# Fitting an antibody Fv to an Ogr/Delta-type zinc finger protein

The binder covers a helical surface of a zinc finger Ogr/Delta-type domain-containing protein, where histidines and nonpolar side chains adjoin a tyrosine and several basic residues. All structures and binding outcomes here are computational estimates, and none has been measured.

Target sequence: MTTPICPKCHIESRLTTGKEIYPHRPDLHSKYYYKCDRCGGYVGCHGTTSNPLGTPADAHLRHARHVIHSIIDPLWKNQTPKKKARGKVYGYLSRKMEIPLSETHVGMFDIERCRQAYRLMKSVSFADIQREFSSDNGASQ

Starting Fv: VH: DVQLKQSGSSLVQPSQSLSVTCTVSGFSLGGDDQHWVRQSPGKGLEWLGVILMFDLPWYNAAFISRLSITKDNSKSQVFFKMNSLQARDTAIYYCARFTDPFEDDYDQAYWGQGTSVTVSS VL: DIQVTQTPSSLSASLGGKVTITCKTSQDTPRKLAWYQHKPGKGPRLLIHYTKGLVPGIPSRFSGSGSGRDYSFSISNLEPEDIATYYCLQFHYEDTFGGGTKLEIK

Structure prediction before any mutation:
């Protein structure tokens, strides 16, 4: 909804299309992107909309965000119900990263938050997450 | 047994590149992180970077413009390359498997034997 | 970039004595700090994990404490095998070693 601010350059990004971002990919030319005109970082949008998936990122940060999703998405996608499981996974991440749940949004992470999330989550199972929240319910302190 | 074996020592001329290969055994490289650290007389230990799962590298900001870390999981090898070496880059370069500080159950860190690099004048 | 200042740069102490090494960081590192021992010809050895967590197999005469920006590491009952260079490592931000402390035993 709000035009995303480039986290590196601190300027508003510009709405554009895949014709500019991926000129050799005709299948992407109708998709929307937000690009930072100073550093060239960009972010895609949900489906065919102009609603951004996060903030503009260079290739390294886009790769880091992808790796974080690759680690955490399997934790909840195979659980039932998925919405509750996803809430536990992101609640666990928020708690361990010591950041507000409202800021626990991988598409908005800078490189340092990606590093922190990676280290915390690369070896975590859904059972570990359940135990963390069960300890809160069953034990004081 | 966990082992990290590095390619041998190098004499490098100024402005040339250093390449070091770290071959690991006793664990799966694909599920692990491989760090690079150097030791120089003037600065002690200096963290240079890491290669993570899904081939994601992270570099020390001071080296990012001239450092490349890659790996081949099927060969259990990590490849370290640093460009534009100068005399100040004379050091012993190590690959390392750190005990992850965020894990609850940690073991000793494992280090390669080191690669002594001298940058000639 | 975070700065990690380790003091002193060298120490001389007697067998059986106690030494303390400090690391100060330029930013808060919520106890995400480790201590390493480094001897010539060997790779660094992790001693203390997460400010005060003693690694299995490390003698209890090694200890760590601190929080925020100020961290300490101590060795009591010094033994000849403790001759080494000691480093702190902060890992909240980009991994950063302190400058090291060379310990000699007189």
């Amino acid at each position: 909804m709000t035009t995303p601010i480039c986290p590196k350059c601190h300027i508003e990004s510009r709405l554009t299309t895949g014709k500019e971002i991926y000129p050799h990919r005709p299948d992407l030319h109708s998709k929307y992107y937000y690009k930072c005109d100073r550093c060239g970082g960009y972010v895609g949008c949900h489906g065919t909309t102009s609603n951004p998936l996060g903030t503009p990122a260079d290739a390294h940060l886009r790769h880091a965000r992808h790796v974080i999703h690759s680690i955490i998405d399997p934790l909840w996608k195979n659980q039932t119900p998925k919405k509750k499981a996803r809430g536990k996974v992101y609640g666990y991440l928020s708690r361990k990263m010591e950041i507000p749940l409202s800021e626990t949004h991988v598409g908005m992470f800078d490189i340092e938050r990606c590093r922190q999330a990676y280290r915390l989550m690369k070896s975590v199972s859904f059972a570990d997450i359940q135990r963390e929240f069960s300890s809160d319910n069953g034990a004081s302190q | 047994d966990v082992q990290l074996k590095q390619s041998g020592s190098s004499l490098v001329q100024p402005s040339q590149s250093l390449s070091v290969t770290c071959t690991v055994s006793g664990f799966s490289l694909g599920g692990d992180d491989q760090h690079w650290v150097r030791q120089s007389p003037g600065k002690g230990l200096e963290w240079l970077g890491v290669i993570l799962m899904f081939d994601l590298p992270w570099y020390n900001a001071a080296f990012i413009s001239r450092l490349s870390i890659t790996k081949d999981n099927s060969k259990s090898q990590v490849f370290f390359k640093m460009n534009s070496l100068q005399a100040r880059d004379t050091a012993i370069y190590y690959c390392a498997r750190f005990t992850d500080p965020f894990e609850d159950d940690y073991d000793q860190a494992y280090w390669g034997q080191g690669t002594s690099v001298t940058v000639s004048s | 970039d975070i700065q990690v200042t380790q003091t002193p740069s060298s120490l001389s102490a007697s067998l059986g004595g106690k030494v303390t090494i400090t690391c100060k960081t330029s930013q808060d590192t919520p106890r995400k700090l480790a201590w390493y021992q480094h001897k010539p010809g060997k790779g660094p050895r992790l001693l203390i994990h997460y400010t005060k967590g003693l690694v299995p197999g490390i003698p209890s005469r090694f200890s760590g404490s601190g929080s925020g920006r100020d961290y300490s590491f101590s060795i009591s009952n010094l033994e000849p095998e403790d001759i080494a260079t000691y480093y702190c490592l902060q890992f909240h931000y980009e991994d950063t070693f302190g400058g090291g402390t060379k310990l000699e035993i007189k």

Numbering is sequential along each chain. HC and LC mark the binder's heavy and light chains, and unprefixed residues belong to the target. Initially, the second HC loop lies across the region from His60 to Tyr118, while the third LC loop meets Arg115 and Arg119. Each candidate is compared with the parent sequence, the best design up to that point.

## 1. HC Asp33Glu

HC Asp33 packs against and hydrogen-bonds to Tyr118, and forms a salt bridge with Lys122. If it became glutamate, binding would probably be compromised, so the parent stays.

Glutamate keeps these interactions and adds packing against Lys122, but the backbone hydrogen bond from LC Tyr93 to Arg115 disappears. The extra methylene may preserve local pairing at the expense of the fit elsewhere.

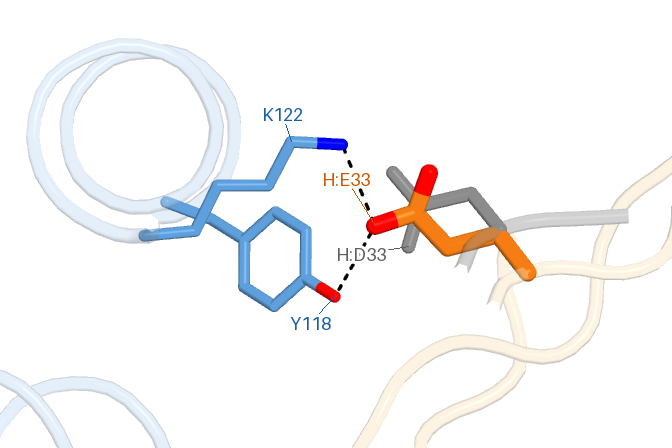
HC Asp33Glu beside Tyr118 and Lys122, with the old side chain gray, the new one orange and target residues blue. The close-ups each come from a single predicted structure, whose polar contacts are dashed; the text goes by what most predictions agree on, which may be fewer bonds.

## 2. HC Asp33Ser, HC Leu52Phe, HC Glu103Leu and LC Glu94Asn

HC Asp33 and HC Leu52 both meet Tyr118, whereas HC Glu103 only grazes Ser123 and LC Glu94 brushes Arg115. These substitutions are predicted to reduce affinity sharply and are dropped.

No reliable bound arrangement emerges. Removing three acidic groups near a basic surface could be costly, as could crowding Tyr118, but the effects cannot be separated.

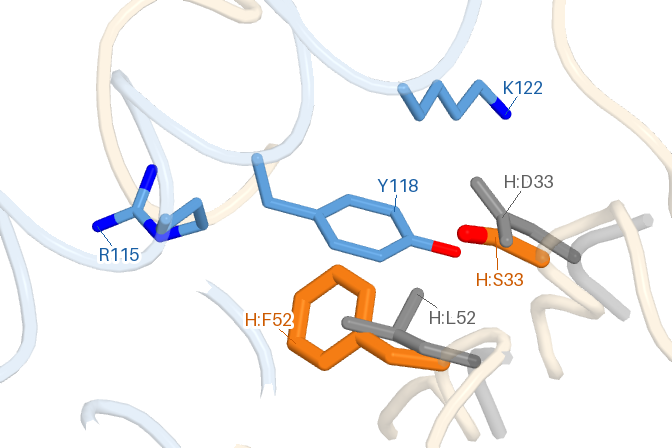
HC Asp33Ser and HC Leu52Phe, overlaid on the parent's pose, with Arg115, Tyr118 and Lys122.

## 3. HC Glu103Tyr and LC Tyr93Ile

HC Glu103 hardly reaches Ser123, and LC Tyr93 makes a backbone hydrogen bond to Arg115. In our computational screen, this pair is predicted to strengthen binding, and it becomes the parent sequence.

HC Tyr103 packs against Arg119, which also gains a salt bridge with HC Asp100. LC Ile93 rests against Glu112, and the earlier hydrogen bond is gone. Aromatic rings lie well against arginine, offering a plausible explanation, although neither mutation is tested alone.

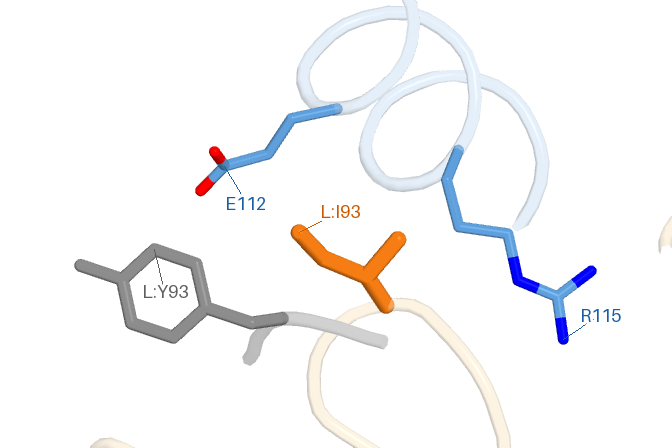
LC Tyr93Ile with Glu112 and Arg115.

## 4. HC Leu52Ile

HC Leu52 lies against Tyr118. If isoleucine replaced it, binding would probably be essentially untouched, so the parent is retained.

Isoleucine still meets Tyr118, but other contacts rearrange. HC Trp47 gains Arg115, and HC Met53 gains Val67 and Ile71. Backbone hydrogen bonds from HC Met53 to Tyr118 and from LC Phe91 to Arg119 vanish, as does HC Trp58 packing on His60. Gains and losses appear to cancel.

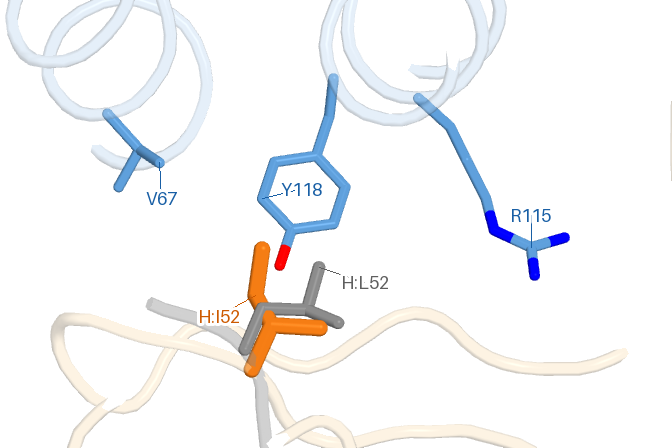
HC Leu52Ile with Val67, Arg115 and Tyr118.

## 5. HC Asp32Asn, HC Phe54Pro, HC Phe102Pro and LC Ile93Val

HC Asp32 has no persistent contact. HC Phe54 covers Val67 and Ser70 and makes a backbone hydrogen bond to His63. HC Phe102 lies on Arg119 and Leu120, and LC Ile93 on Glu112. The substitutions greatly reduce predicted affinity and are discarded.

The binder shifts. HC Pro54 now meets Ile71 and Tyr118, LC Val93 touches Ile111 and Glu112, and neither HC Asn32 nor HC Pro102 engages the target. Exchanging two broad rings for backbone-constraining prolines may reshape the loops.

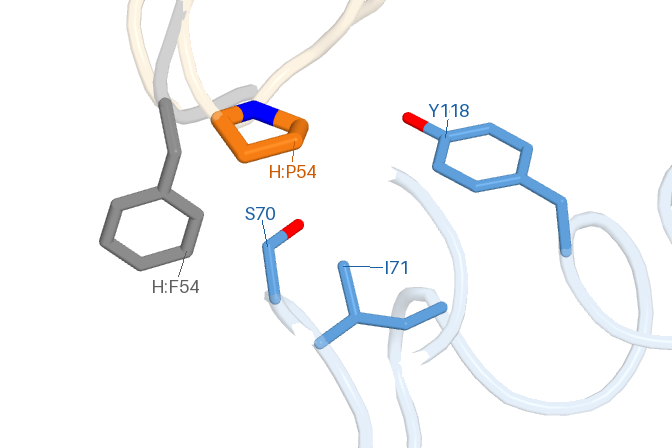
HC Phe54Pro with Ser70, Ile71 and Tyr118, the old binder overlaid on the new pose.

## 6. HC Asp33Tyr

HC Asp33 links Tyr118 and Lys122. The screen predicts that tyrosine here weakens binding severely, and the parent stands.

The complex cannot be placed with confidence. Tyrosine is bulky and cannot form the salt bridge. Since even glutamate is unfavorable, this site seems to select for both short length and negative charge.

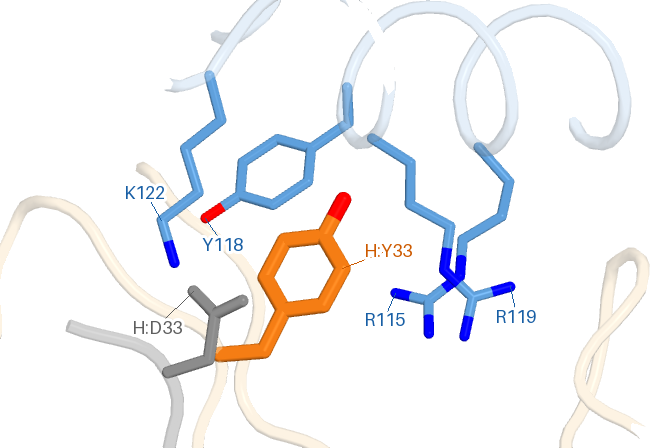
HC Asp33Tyr, overlaid on the parent's pose, with Arg115, Tyr118, Arg119 and Lys122.

## 7. HC Leu56Phe

HC Leu56 nestles against His63, Ala64 and Val67. If it became phenylalanine, binding would probably be badly compromised, so leucine remains.

The ring keeps those partners and reaches His60, while HC Trp58 loses its own contact with His60. The larger side chain may displace its neighbor, so an added contact need not mean a better fit.

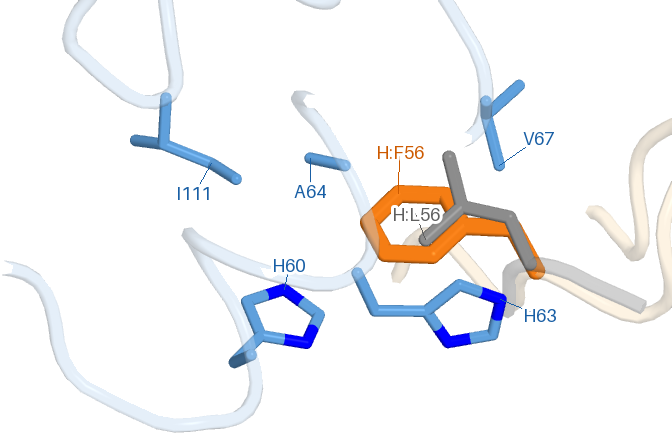
HC Leu56Phe with His60, His63, Ala64, Val67 and Ile111.

## 8. HC Phe102Leu and LC Asp95His

HC Phe102 covers Arg119 and Leu120, and LC Asp95 forms a salt bridge with Arg119. The double substitution causes a large drop in computed affinity and is set aside.

The model finds no dependable binding mode. Arg119 is deprived of an aromatic partner and a countercharge together, and either loss could be responsible.

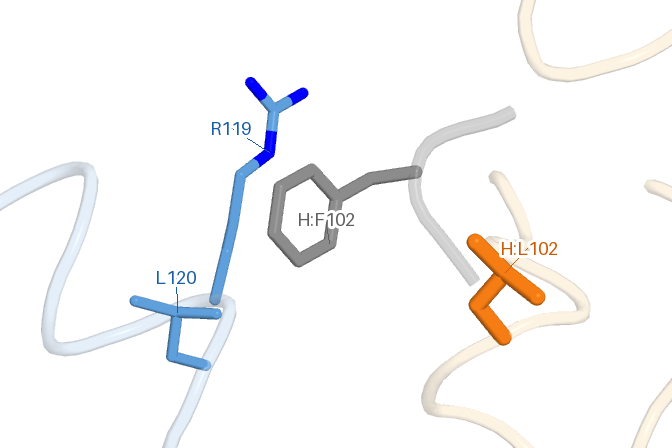
HC Phe102Leu, overlaid on the parent's pose, with Arg119 and Leu120.

## 9. HC Tyr103Ile and LC Phe91His

Both original residues engage Arg119, HC Tyr103 by packing and LC Phe91 by a backbone hydrogen bond. The screen predicts far weaker binding, and the parent is kept.

The binder moves, and neither replacement holds a lasting contact. Arg119 also loses HC Asp100 and HC Phe102, and His60 loses HC Trp58. The groups surrounding this arginine seem to depend on one another.

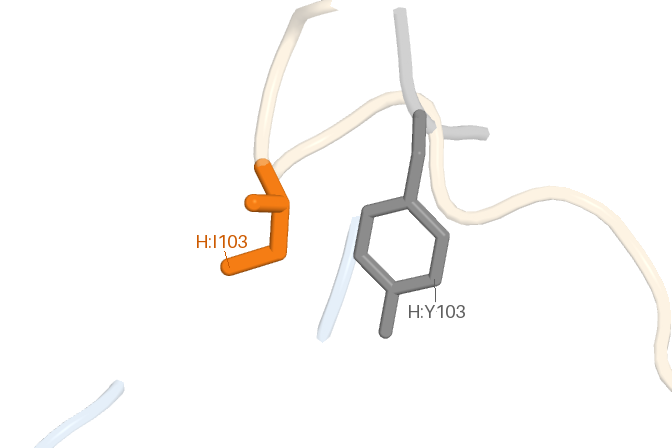
HC Tyr103Ile, the old binder overlaid on the new pose, with no target residue close enough to draw.

## 10. HC Trp58Phe, HC Asp105Pro, HC Tyr106Gln and LC Glu94Thr

HC Trp58 spans His60, Ile111, Cys114 and Arg115, while the other three residues make no consistent contact. If these mutations were made, binding would probably be improved, and the candidate becomes the parent sequence.

HC Phe58 retains all those partners except Cys114. HC Pro105 and HC Gln106 stay off the target, and LC Thr94 just brushes Arg119. LC Asp95 gains a salt bridge with Arg115. A smaller ring or altered loop shapes might permit this pairing, but no single mutation can be credited.

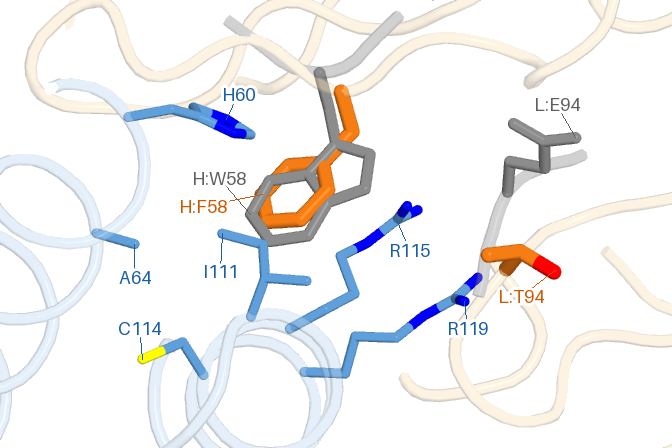
HC Trp58Phe and LC Glu94Thr with His60, Ala64, Ile111, Cys114, Arg115 and Arg119.

## 11. HC Leu56Phe

HC Leu56, now near HC Phe58, still touches His63, Ala64 and Val67. The phenylalanine substitution reduces predicted affinity and is not adopted.

The ring additionally reaches His60 and Ile111, and HC Trp47 meets Arg115, but HC Phe58 loses His60. The penalty is milder than before, yet the recurring displacement suggests that leucine better fits the available space.

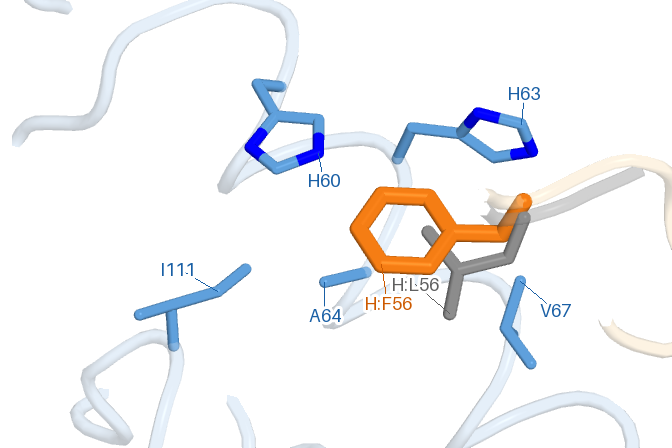
HC Leu56Phe with His60, His63, Ala64, Val67 and Ile111.

## 12. HC Leu52Ile

HC Leu52 still rests on Tyr118 in the current parent. Here the screen predicts that isoleucine strengthens binding, and the mutation is carried forward.

Tyr118 packing persists, and again HC Trp47 gains Arg115 while HC Met53 gains Val67 and Ile71. HC Met53 gives up Lys122 and its backbone hydrogen bond to Tyr118, and HC Phe54 leaves Ser70. The LC Phe91 and His60 losses seen in candidate 4 do not recur, which may explain why the same mutation now helps.

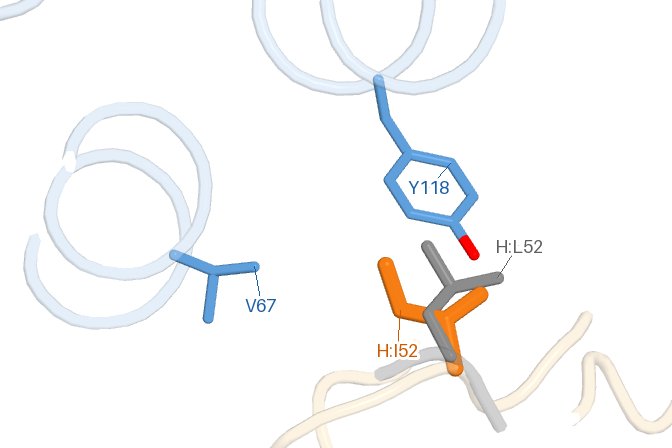
HC Leu52Ile with Val67 and Tyr118.

## 13. HC Ile52Val, HC Asp55Val, HC Phe58Leu and HC Phe102Asn

HC Ile52 meets Tyr118, and HC Asp55 skims His63. HC Phe58 covers Ile111, Cys114 and Arg115, and HC Phe102 covers Arg119 and Leu120. With these mutations, binding would probably be severely compromised, so the parent stays.

No trustworthy complex results. Shrinking three packing side chains, two of them aromatic, plausibly removes too much complementary surface, though their shares are unknown.

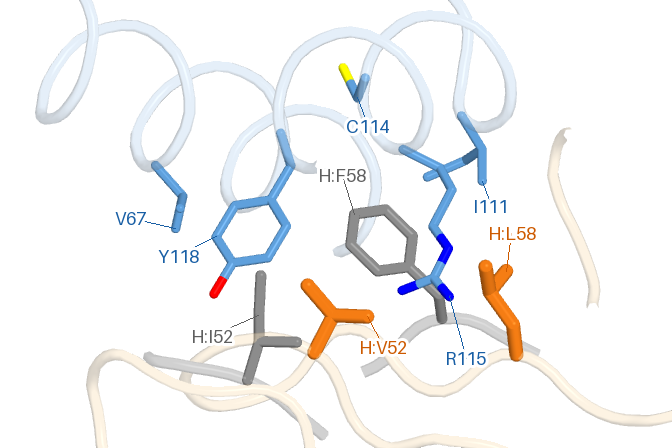
HC Phe58Leu and HC Ile52Val with Val67, Ile111, Cys114, Arg115 and Tyr118.

## 14. HC Pro57Ala and HC Phe102Pro

HC Pro57 packs against His60 and hydrogen-bonds to it through the backbone, while HC Phe102 lies over Arg119 and Leu120. The substitutions lower predicted affinity and are not kept.

HC Ala57 preserves only the hydrogen bond, and HC Pro102 disengages. HC Tyr103 loses its packing on Arg119 and Lys122. HC Asp100 and HC Pro101 pack against Arg119 instead, and HC Asp100 pairs with Arg115, apparently without making up for the lost ring contacts.

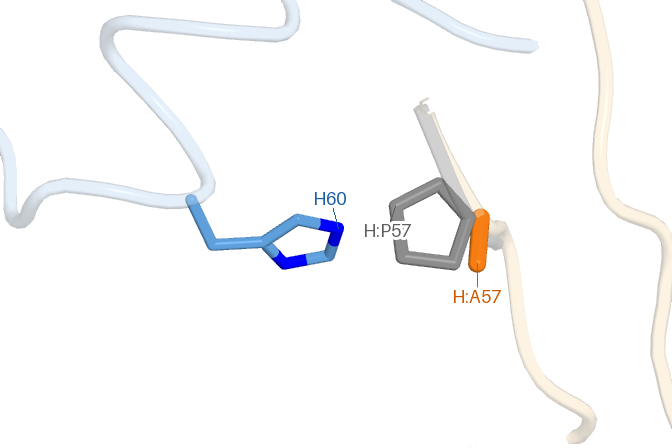
HC Pro57Ala with His60.

## What the target favors

Candidate 12 is the best design overall, with a confidently modelled interface and far better predicted binding than the start. It carries HC Leu52Ile, HC Trp58Phe, HC Glu103Tyr, HC Asp105Pro, HC Tyr106Gln, LC Tyr93Ile and LC Glu94Thr.

Final Fv: VH: DVQLKQSGSSLVQPSQSLSVTCTVSGFSLGGDDQHWVRQSPGKGLEWLGVIIMFDLPFYNAAFISRLSITKDNSKSQVFFKMNSLQARDTAIYYCARFTDPFYDPQDQAYWGQGTSVTVSS VL: DIQVTQTPSSLSASLGGKVTITCKTSQDTPRKLAWYQHKPGKGPRLLIHYTKGLVPGIPSRFSGSGSGRDYSFSISNLEPEDIATYYCLQFHITDTFGGGTKLEIK

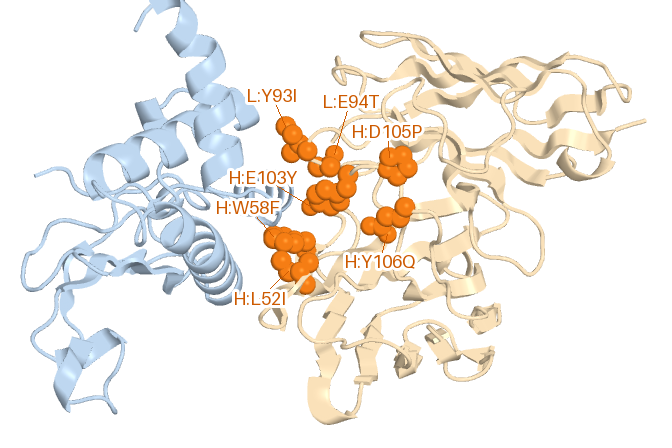
The final complex, with the target pale blue, the binder pale orange and side chains that differ from the start as orange spheres.

The predictions favor a short acid at HC 33 for Tyr118 and Lys122, and leucine at HC 56 against His63, Ala64 and Val67. Isoleucine suits HC 52 beside Tyr118, although its advantage depends on the surrounding sequence. The best model also uses HC Met53 and HC Phe54 to cover Val67, HC Pro57 against His60, an aromatic ring at HC 58 over Ile111, Cys114 and Arg115, and LC Ile93 against Glu112.

Around Arg119, the predictions favor rings at HC 102 and HC 103, with acids at HC 100 and LC 95, the latter also pairing with Arg115. This evidence comes from combined mutations and is less certain for any one position. The changes to avoid, on these calculations, are enlarging HC 33 or HC 56, introducing proline at HC 54 or HC 102, and stripping Arg119 of its aromatic and acidic partners.